Interviewer: An exposed phenylalanine sits on a helix of this bacterial HTH cro/C1-type domain-containing protein, where both chains of an antibody Fv meet it.

The target is: MRKVPYPHPGELLLEEFLKPIGITQYRLAKEIGVPQRRIGEIVTGTRAITVDTGLRLSRFFGMSEDFWIGLQMDYDATKAKDSLAKTLAKIKPWTLREVHSGTPASQSTEADGEDSASLEQLQTLQG

The starting Fv is: VH: QVQLVQSGAEVKKPGASVKVSCKAFGYTKSKFRTHWVRQAPGQGLEWVGWIILYYGYGNYAQKFQGRVTMTRDTSISTAYMELSRLRSDDTAVYYCARTETNEPGLHIWGQGTMVTVSS VL: DIQMTQSPSSVSASVGDRVTIACRASESIIDVLNWYQQRPGKAPQLLIYAASTLVSGVPSRFSGSGSGTDFTLTINSLQPEDFATYYCQQLLNFPLTFGGGTKLEIK

A model of the two together, with the target as the first chain:
């Protein structure tokens, strides 16, 4: 599967929200009631957007409550899947019928796309 | 020195759909978001929505929810807006617009695409 | 939704005049307000962002002021090329909303 770079949500906050509207990181921090260092760390990509901060940002910008939280989760999932690719590939999906049979099913291609569930969320966001 | 070039004028019947394209020319670091704004003849500007190009997220004004879809093809630097179930009051010039990293606001606008919805 | 109300809807003035256009937001938008100029048959062009900061290349005869809910665009020493329609826009909350426009006609 082609790897698509996924920018940190802090880059989105800086480049697509703060810069276009012309407010500073200091002003944003003041308006949503958080330490200015927190905003600085988020926009540089060294701090994740927590649920608390995400709700404050969504309220301030008039977005849905899950907008920033969802972006952070998609980012974290994408990074985790990249780093865990080999580990996840070794995990066998549970099927009720294989448990009852006691004999391995066909050794042909596995049809499930457990890794693609997060990718389907990403593709939906892209679509 | 970024330019946005939009697809040509469209004439549609009520109930049809239209898909307007917006291709970016010139290189810029800020390529995350494209806005769509429309203007009915003799009327003011109305924000339709935006798409974040890297994520593919769309956010639409509520009056267009369920009728508009914004997509993109990053390989050809093109954003799309599709509006379905067209009505005569959808007759308007549709603009794409983008921000630029050096200054706030919608700095870069396409030339506009006239969409006429008539029987 | 934050509603933006512009006044007047049109104004006639002579070259050299000072013109002031008002924009009011239905709730506070801090200073997150843009002004656009649209000449007939053209796409809008950004003049002012953050209520008062001029875009590079915009003549200094344009100025903006205000915060909270009340904003103004002022054109000092009106020039013939300033014949256009002007729009304010808030960018604080989605959906983004524009004022109804002010058509400036040169006598």
């Amino acid at each position: 599967m082609r790897k698509v770079p996924y920018p940190h949500p802090g880059e989105l906050l800086l480049e697509e929200f703060l810069k276009p509207i012309g407010i500073t990181q200091y002003r944003l921090a003041k308006e949503i009631g958080v330490p200015q260092r927190r905003i600085g760390e988020i926009v540089t990509g060294t701090r994740a957007i927590t649920v608390d901060t995400g709700l404050r940002l969504s309220r301030f910008f008039g977005m849905s409550e899950d907008f920033w939280i969802g972006l952070q989760m998609d980012y974290d999932a994408t990074k985790a899947k990249d780093s865990l690719a080999k580990t996840l590939a070794k995990i066998k999906p549970w099927t009720l019928r294989e448990v009852h049979s006691g004999t391995p099913a066909s050794q042909s291609t596995e049809a499930d796309g457990e890794d693609s569930a997060s990718l389907e969320q990403l593709q939906t966001l892209q679509g | 020195q970024v330019q946005l070039v939009q697809s040509g004028a469209e004439v549609k019947k009520p109930g049809a759909s239209v898909k307007v394209s917006c291709k970016a020319f010139g290189y810029t670091k800020s390529k995350f978001r494209t806005h769509w704004v429309r203007q009915a003849p003799g009327q003011g500007l109305e924000w339709v929505g935006w798409i974040i190009l890297y994520y593919g997220y769309g956010n639409y004004a509520q009056k267009f929810q369920g009728r508009v879809t914004m997509t993109r093809d990053t390989s050809i630097s093109t954003a799309y807006m599709e509006l379905s179930r067209l009505r005569s009051d959808d007759t308007a010039v549709y603009y794409c617009a983008r921000t630029e990293t050096n200054e706030p606001g919608l700095h870069i606008w396409g030339q506009g695409t006239m969409v006429t919805v008539s029987s | 939704d934050i509603q933006m109300t512009q006044s007047p809807s049109s104004v006639s003035a002579s070259v050299g005049d000072r013109v002031t256009i008002a924009c009011r937001a239905s709730e506070s938008i801090i200073d997150v307000l843009n002004w656009y100029q649209q000449r007939p048959g053209k796409a809008p062009q950004l003049l002012i962002y953050a209520a008062s900061t001029l875009v590079s290349g915009v003549p200094s005869r344009f100025s903006g002021s205000g915060s909270g809910t009340d904003f103004t665009l002022t054109i000092n020493s009106l020039q013939p090329e300033d014949f256009a329609t002007y729009y304010c826009q808030q960018l604080l909350n989605f959906p983004l909303t524009f004022g109804g426009g002010t058509k400036l006609e040169i006598k």

How should I read the comparisons?

Designer: That residue is target Phe17. Every structure and outcome here is computed, and none is confirmed by experiment. Binder residues are labelled heavy or light and numbered sequentially along each chain, without an antibody numbering scheme. The incumbent is the best design so far.

Interviewer: Does heavy S30T sacrifice binding strength?

Designer: No, predicted strength is preserved. Neither serine nor threonine makes steady target contact from this CDR-H1 position. The pose shifts, but the starting design remains the incumbent.

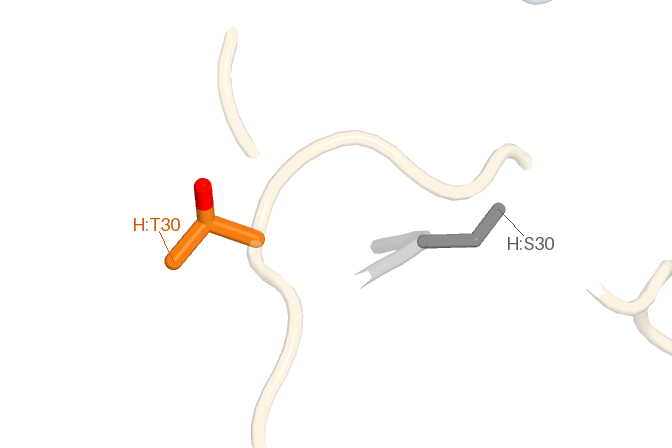
Heavy S30T, with the old binder overlaid on the new pose, shows the old side chain gray and the new orange, with no target residue (blue elsewhere) near enough to draw. In every panel, a dashed line is a polar contact in that particular model; only those that persist from model to model count as bonds in the text.

Interviewer: Is light F94Y harmful or helpful?

Designer: Harmful, the prediction suggests. In CDR-L3, light Phe94 rests against target Phe17 and Met63 and shares a backbone hydrogen bond with target Phe61. Tyrosine yields no reliable pose, perhaps because its hydroxyl fits poorly in this greasy spot.

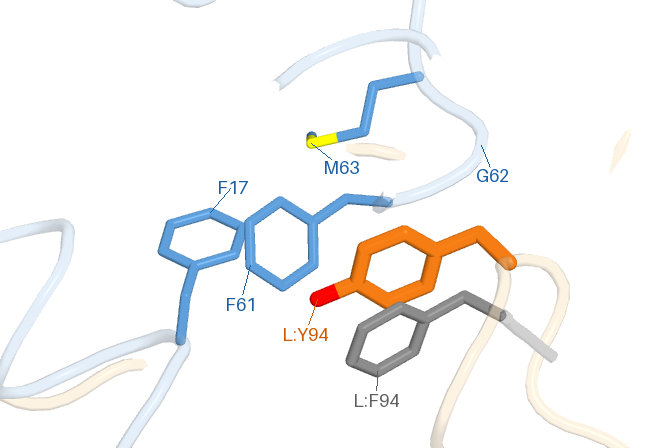
Light F94Y beside target Phe17, Phe61, Gly62 and Met63.

Interviewer: What would you anticipate from heavy Y57I?

Designer: A large predicted improvement, making a new incumbent. The CDR-H2 tyrosine has no steady contact, whereas isoleucine meets target Phe67. Heavy Tyr54 moves from target Pro7 to Val4, while heavy Ile52 and Tyr55 lose target Leu12 and Tyr6, respectively. A compact hydrophobic side chain may seat the loop better.

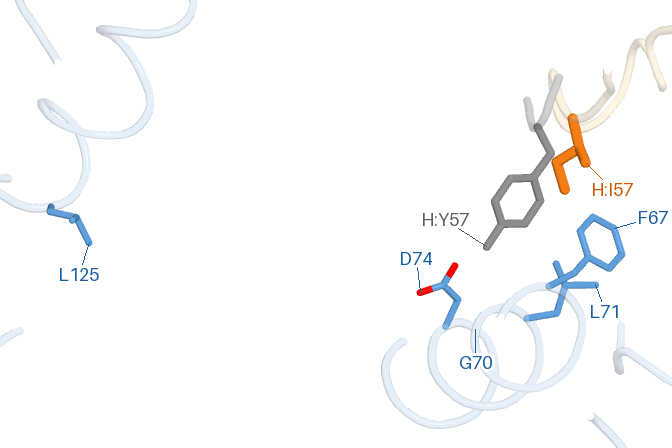
Heavy Y57I with target Phe67, Gly70, Leu71 and Asp74.

Interviewer: Quick question: does light F94W make it bind better?

Designer: No, it is predicted to bind far worse. Phenylalanine's fit against target Phe17 and Met63 gives way to an uncertain pose. The larger indole probably lacks room.

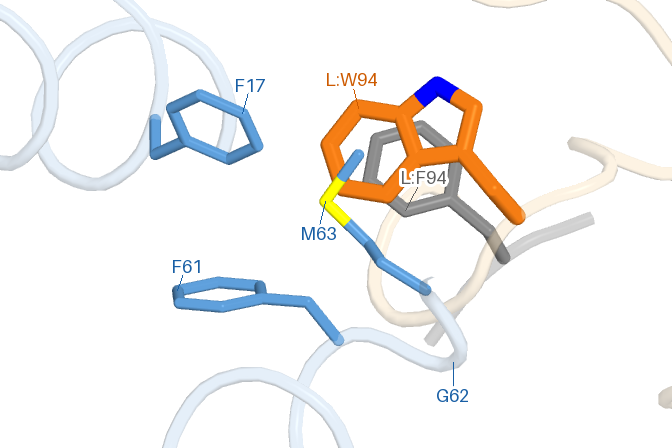
Light F94W beside target Phe17, Phe61, Gly62 and Met63.

Interviewer: Does light F94T give better affinity than the incumbent has?

Designer: No, poorer predicted affinity. Threonine hydrogen-bonds to the target Gly62 backbone but gives up phenylalanine's contacts. The pose shifts, and heavy Ile57 leaves target Phe67. New heavy-chain contacts with target Met63, Leu12 and Pro7 apparently cannot make up for the ring, so phenylalanine stays.

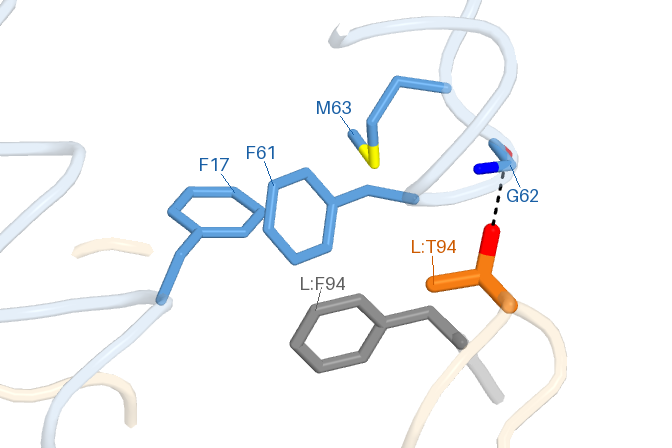
Light F94T beside target Phe17, Phe61, Gly62 and Met63.

Interviewer: Does heavy P104G cost binding strength?

Designer: Yes, a great deal in the prediction. This CDR-H3 proline lies against target Ile21 and Gly22, and with glycine no dependable pose emerges. Removing the ring likely costs both nonpolar surface and loop rigidity.

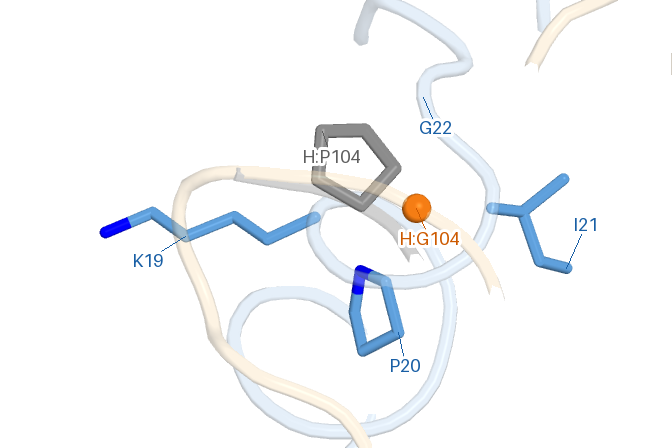
Heavy P104G with target Lys19, Pro20, Ile21 and Gly22.

Interviewer: Does light I30F hurt or help?

Designer: It is predicted to hurt. Both side chains reach target Arg27, Glu31 and Phe60 from CDR-L1, so the contacts don't explain the decline.

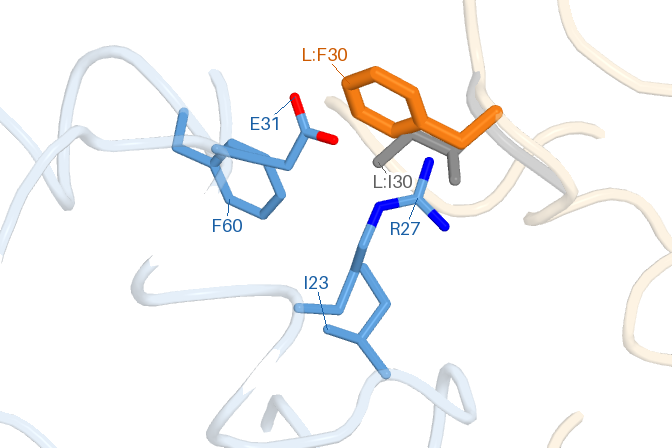
Light I30F with target Ile23, Arg27, Glu31 and Phe60.

Interviewer: If you tried light L91M, what would you expect?

Designer: An improvement in modelled binding, and the mutation is kept. Leucine only grazes target Ile21, while methionine settles against it. Its longer, flexible side chain plausibly reaches that hydrophobic surface more easily from CDR-L3.

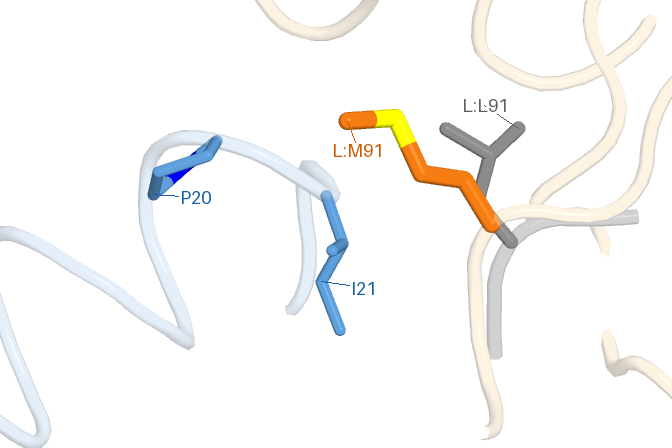
Light L91M with target Pro20 and Ile21.

Interviewer: Briefly, does light N93R improve binding?

Designer: Yes, computed binding goes up, and this becomes the incumbent. Arginine keeps asparagine's hydrogen bond from CDR-L3 to the target Phe60 backbone and adds packing against target Phe61 and Gly62. That extra surface may outweigh heavy Ile57 losing a contact with target Pro7.

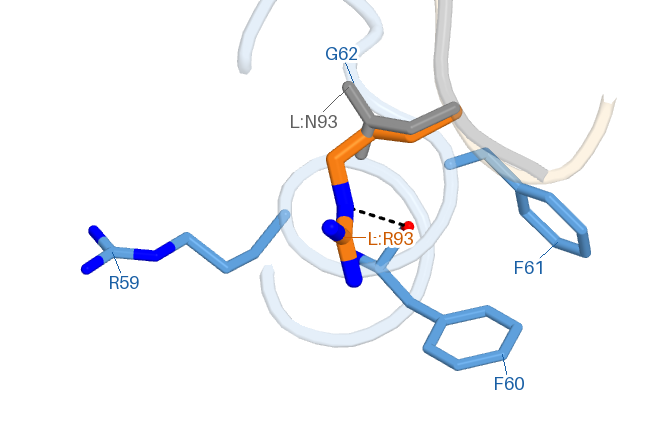
Light N93R with target Arg59, Phe60, Phe61 and Gly62.

Interviewer: Does heavy K31R beat the incumbent's affinity?

Designer: No, predicted affinity is about equal, so lysine stays. Either residue forms a salt bridge from CDR-H1 to target Glu11, suggesting that either positive group serves.

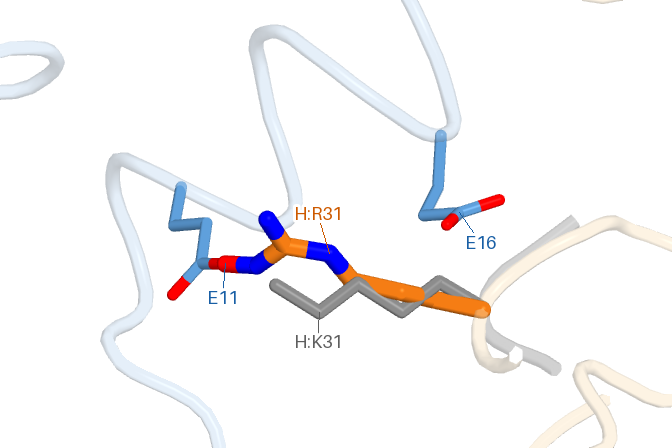
Heavy K31R with target Glu11 and Glu16.

Interviewer: Does heavy I52V sacrifice any strength?

Designer: No, modelled strength holds. Valine, one carbon smaller, still touches target Glu16 from CDR-H2. Heavy Tyr55 gains a hydrogen bond to target Glu11 without evident benefit, and the incumbent stands.

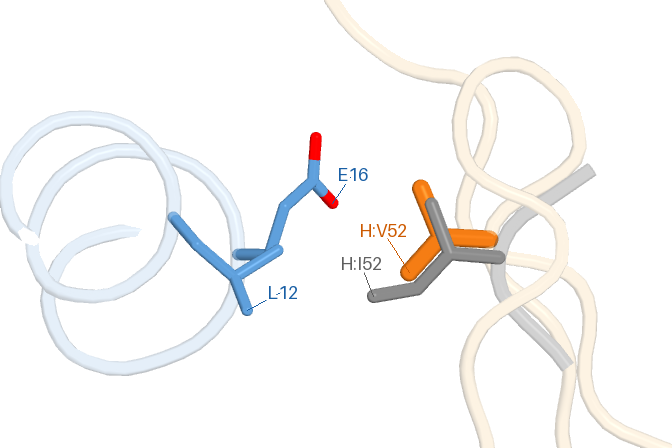
Heavy I52V with target Leu12 and Glu16.

Interviewer: In this round, is light M91Y harmful or helpful?

Designer: Neither, by the prediction, so methionine remains. Tyrosine also covers target Ile21. Elsewhere, heavy Arg33 trades its hydrogen bond and packing with target Glu16 for a salt bridge, heavy Pro104 replaces heavy Thr99 against target Pro20, and heavy Tyr55 bonds to target Glu11. These changes may cancel out.

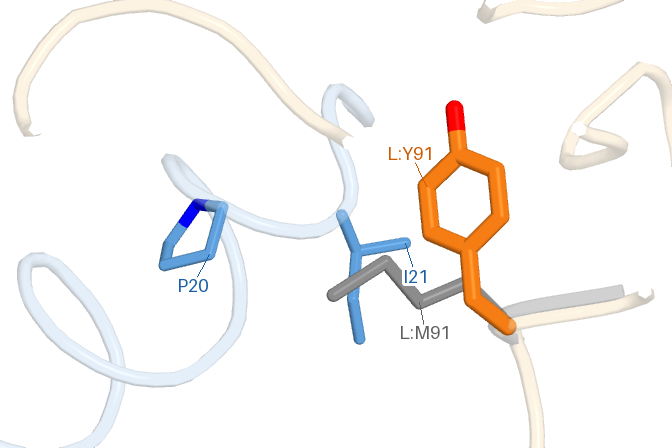
Light M91Y with target Pro20 and Ile21.

Interviewer: What outcome would you anticipate for heavy R33L?

Designer: A decline in predicted binding. The CDR-H1 arginine touches target Glu16 and Pro20 and hydrogen-bonds to the Glu16 backbone. Leucine, with no side-chain donor, keeps only the Glu16 packing. The pose shifts: heavy Phe32 engages target Glu11 and Glu16, but heavy Lys31 loses its salt bridge and heavy Ile52 its contact. Arginine may help hold this edge in register.

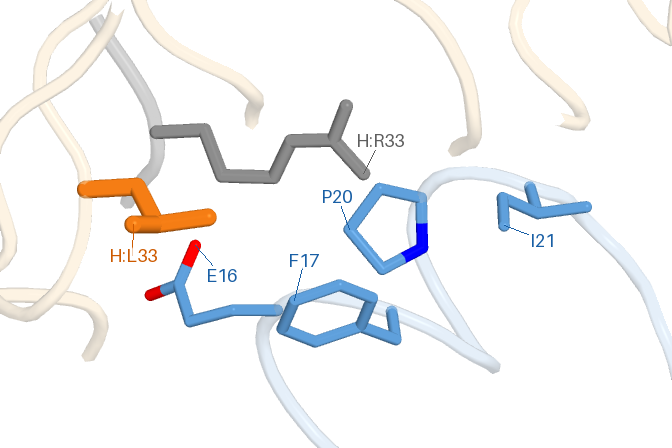
Heavy R33L with target Glu16, Phe17, Pro20 and Ile21.

Interviewer: A quick one: does light L92Q make it bind better?

Designer: No, it is expected to bind worse. Like the CDR-L3 leucine, glutamine touches target Phe60, and it adds a hydrogen bond to that backbone. Heavy Arg33 gains a salt bridge to target Glu16, and light Ile30 reaches target Arg27. Those gains don't explain the decline, though burying a polar amide may be costly.

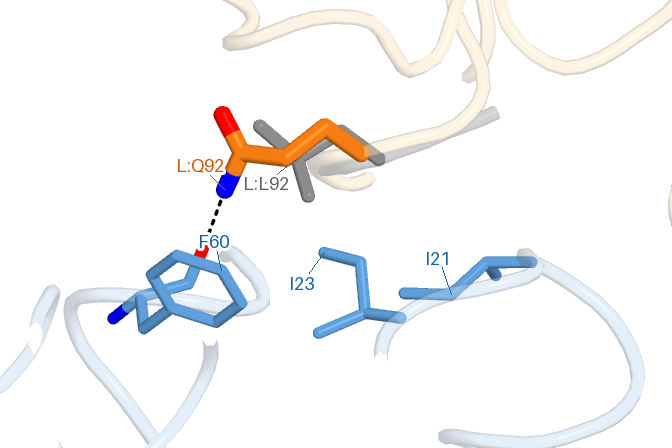
Light L92Q with target Ile21, Ile23 and Phe60.

Interviewer: Does light I30L offer better affinity than the incumbent?

Designer: No, computed affinity is about the same. Leucine retains target Glu31 and Phe60 and adds Arg27. The similarly sized side chains seem interchangeable, and isoleucine stays.

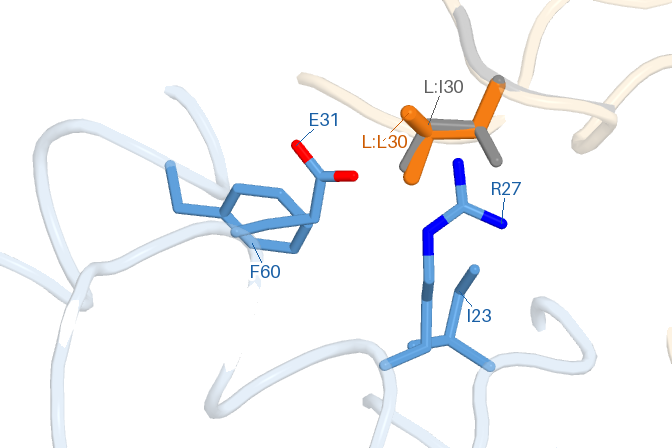
Light I30L with target Ile23, Arg27, Glu31 and Phe60.

Interviewer: Which design comes out best?

Designer: The one carrying heavy Y57I + light L91M + light N93R, predicted to bind far better than the start, with a confidently modelled interface.

Its sequence is: VH: QVQLVQSGAEVKKPGASVKVSCKAFGYTKSKFRTHWVRQAPGQGLEWVGWIILYYGIGNYAQKFQGRVTMTRDTSISTAYMELSRLRSDDTAVYYCARTETNEPGLHIWGQGTMVTVSS VL: DIQMTQSPSSVSASVGDRVTIACRASESIIDVLNWYQQRPGKAPQLLIYAASTLVSGVPSRFSGSGSGTDFTLTINSLQPEDFATYYCQQMLRFPLTFGGGTKLEIK

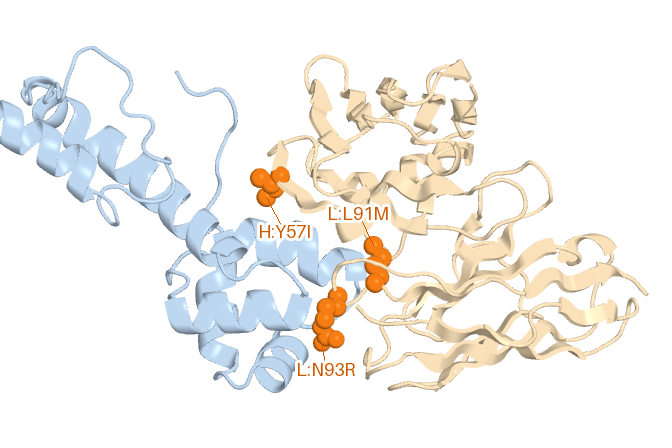
The whole final complex, with the target pale blue, the binder pale orange and side chains that differ from the start as orange spheres.

Interviewer: What does this target want from a binder?

Designer: The predictions favor closely fitted hydrophobic contact around target Phe17, Ile21 and Phe60. That means phenylalanine at light 94, proline at heavy 104, leucine at light 92, methionine or tyrosine at light 91, and isoleucine or leucine at light 30. They strongly favor isoleucine over tyrosine at heavy 57, although its contact with target Phe67 does not persist in the final model, leaving the reason uncertain.

Around that core, they favor arginines at heavy 33 and light 93, which combine packing with hydrogen bonds to the target backbone. Heavy 31 accepts lysine or arginine, and heavy 52 isoleucine or valine. They argue against enlarging or shrinking light 94, and against glycine at heavy 104, phenylalanine at light 30, leucine at heavy 33 and glutamine at light 92.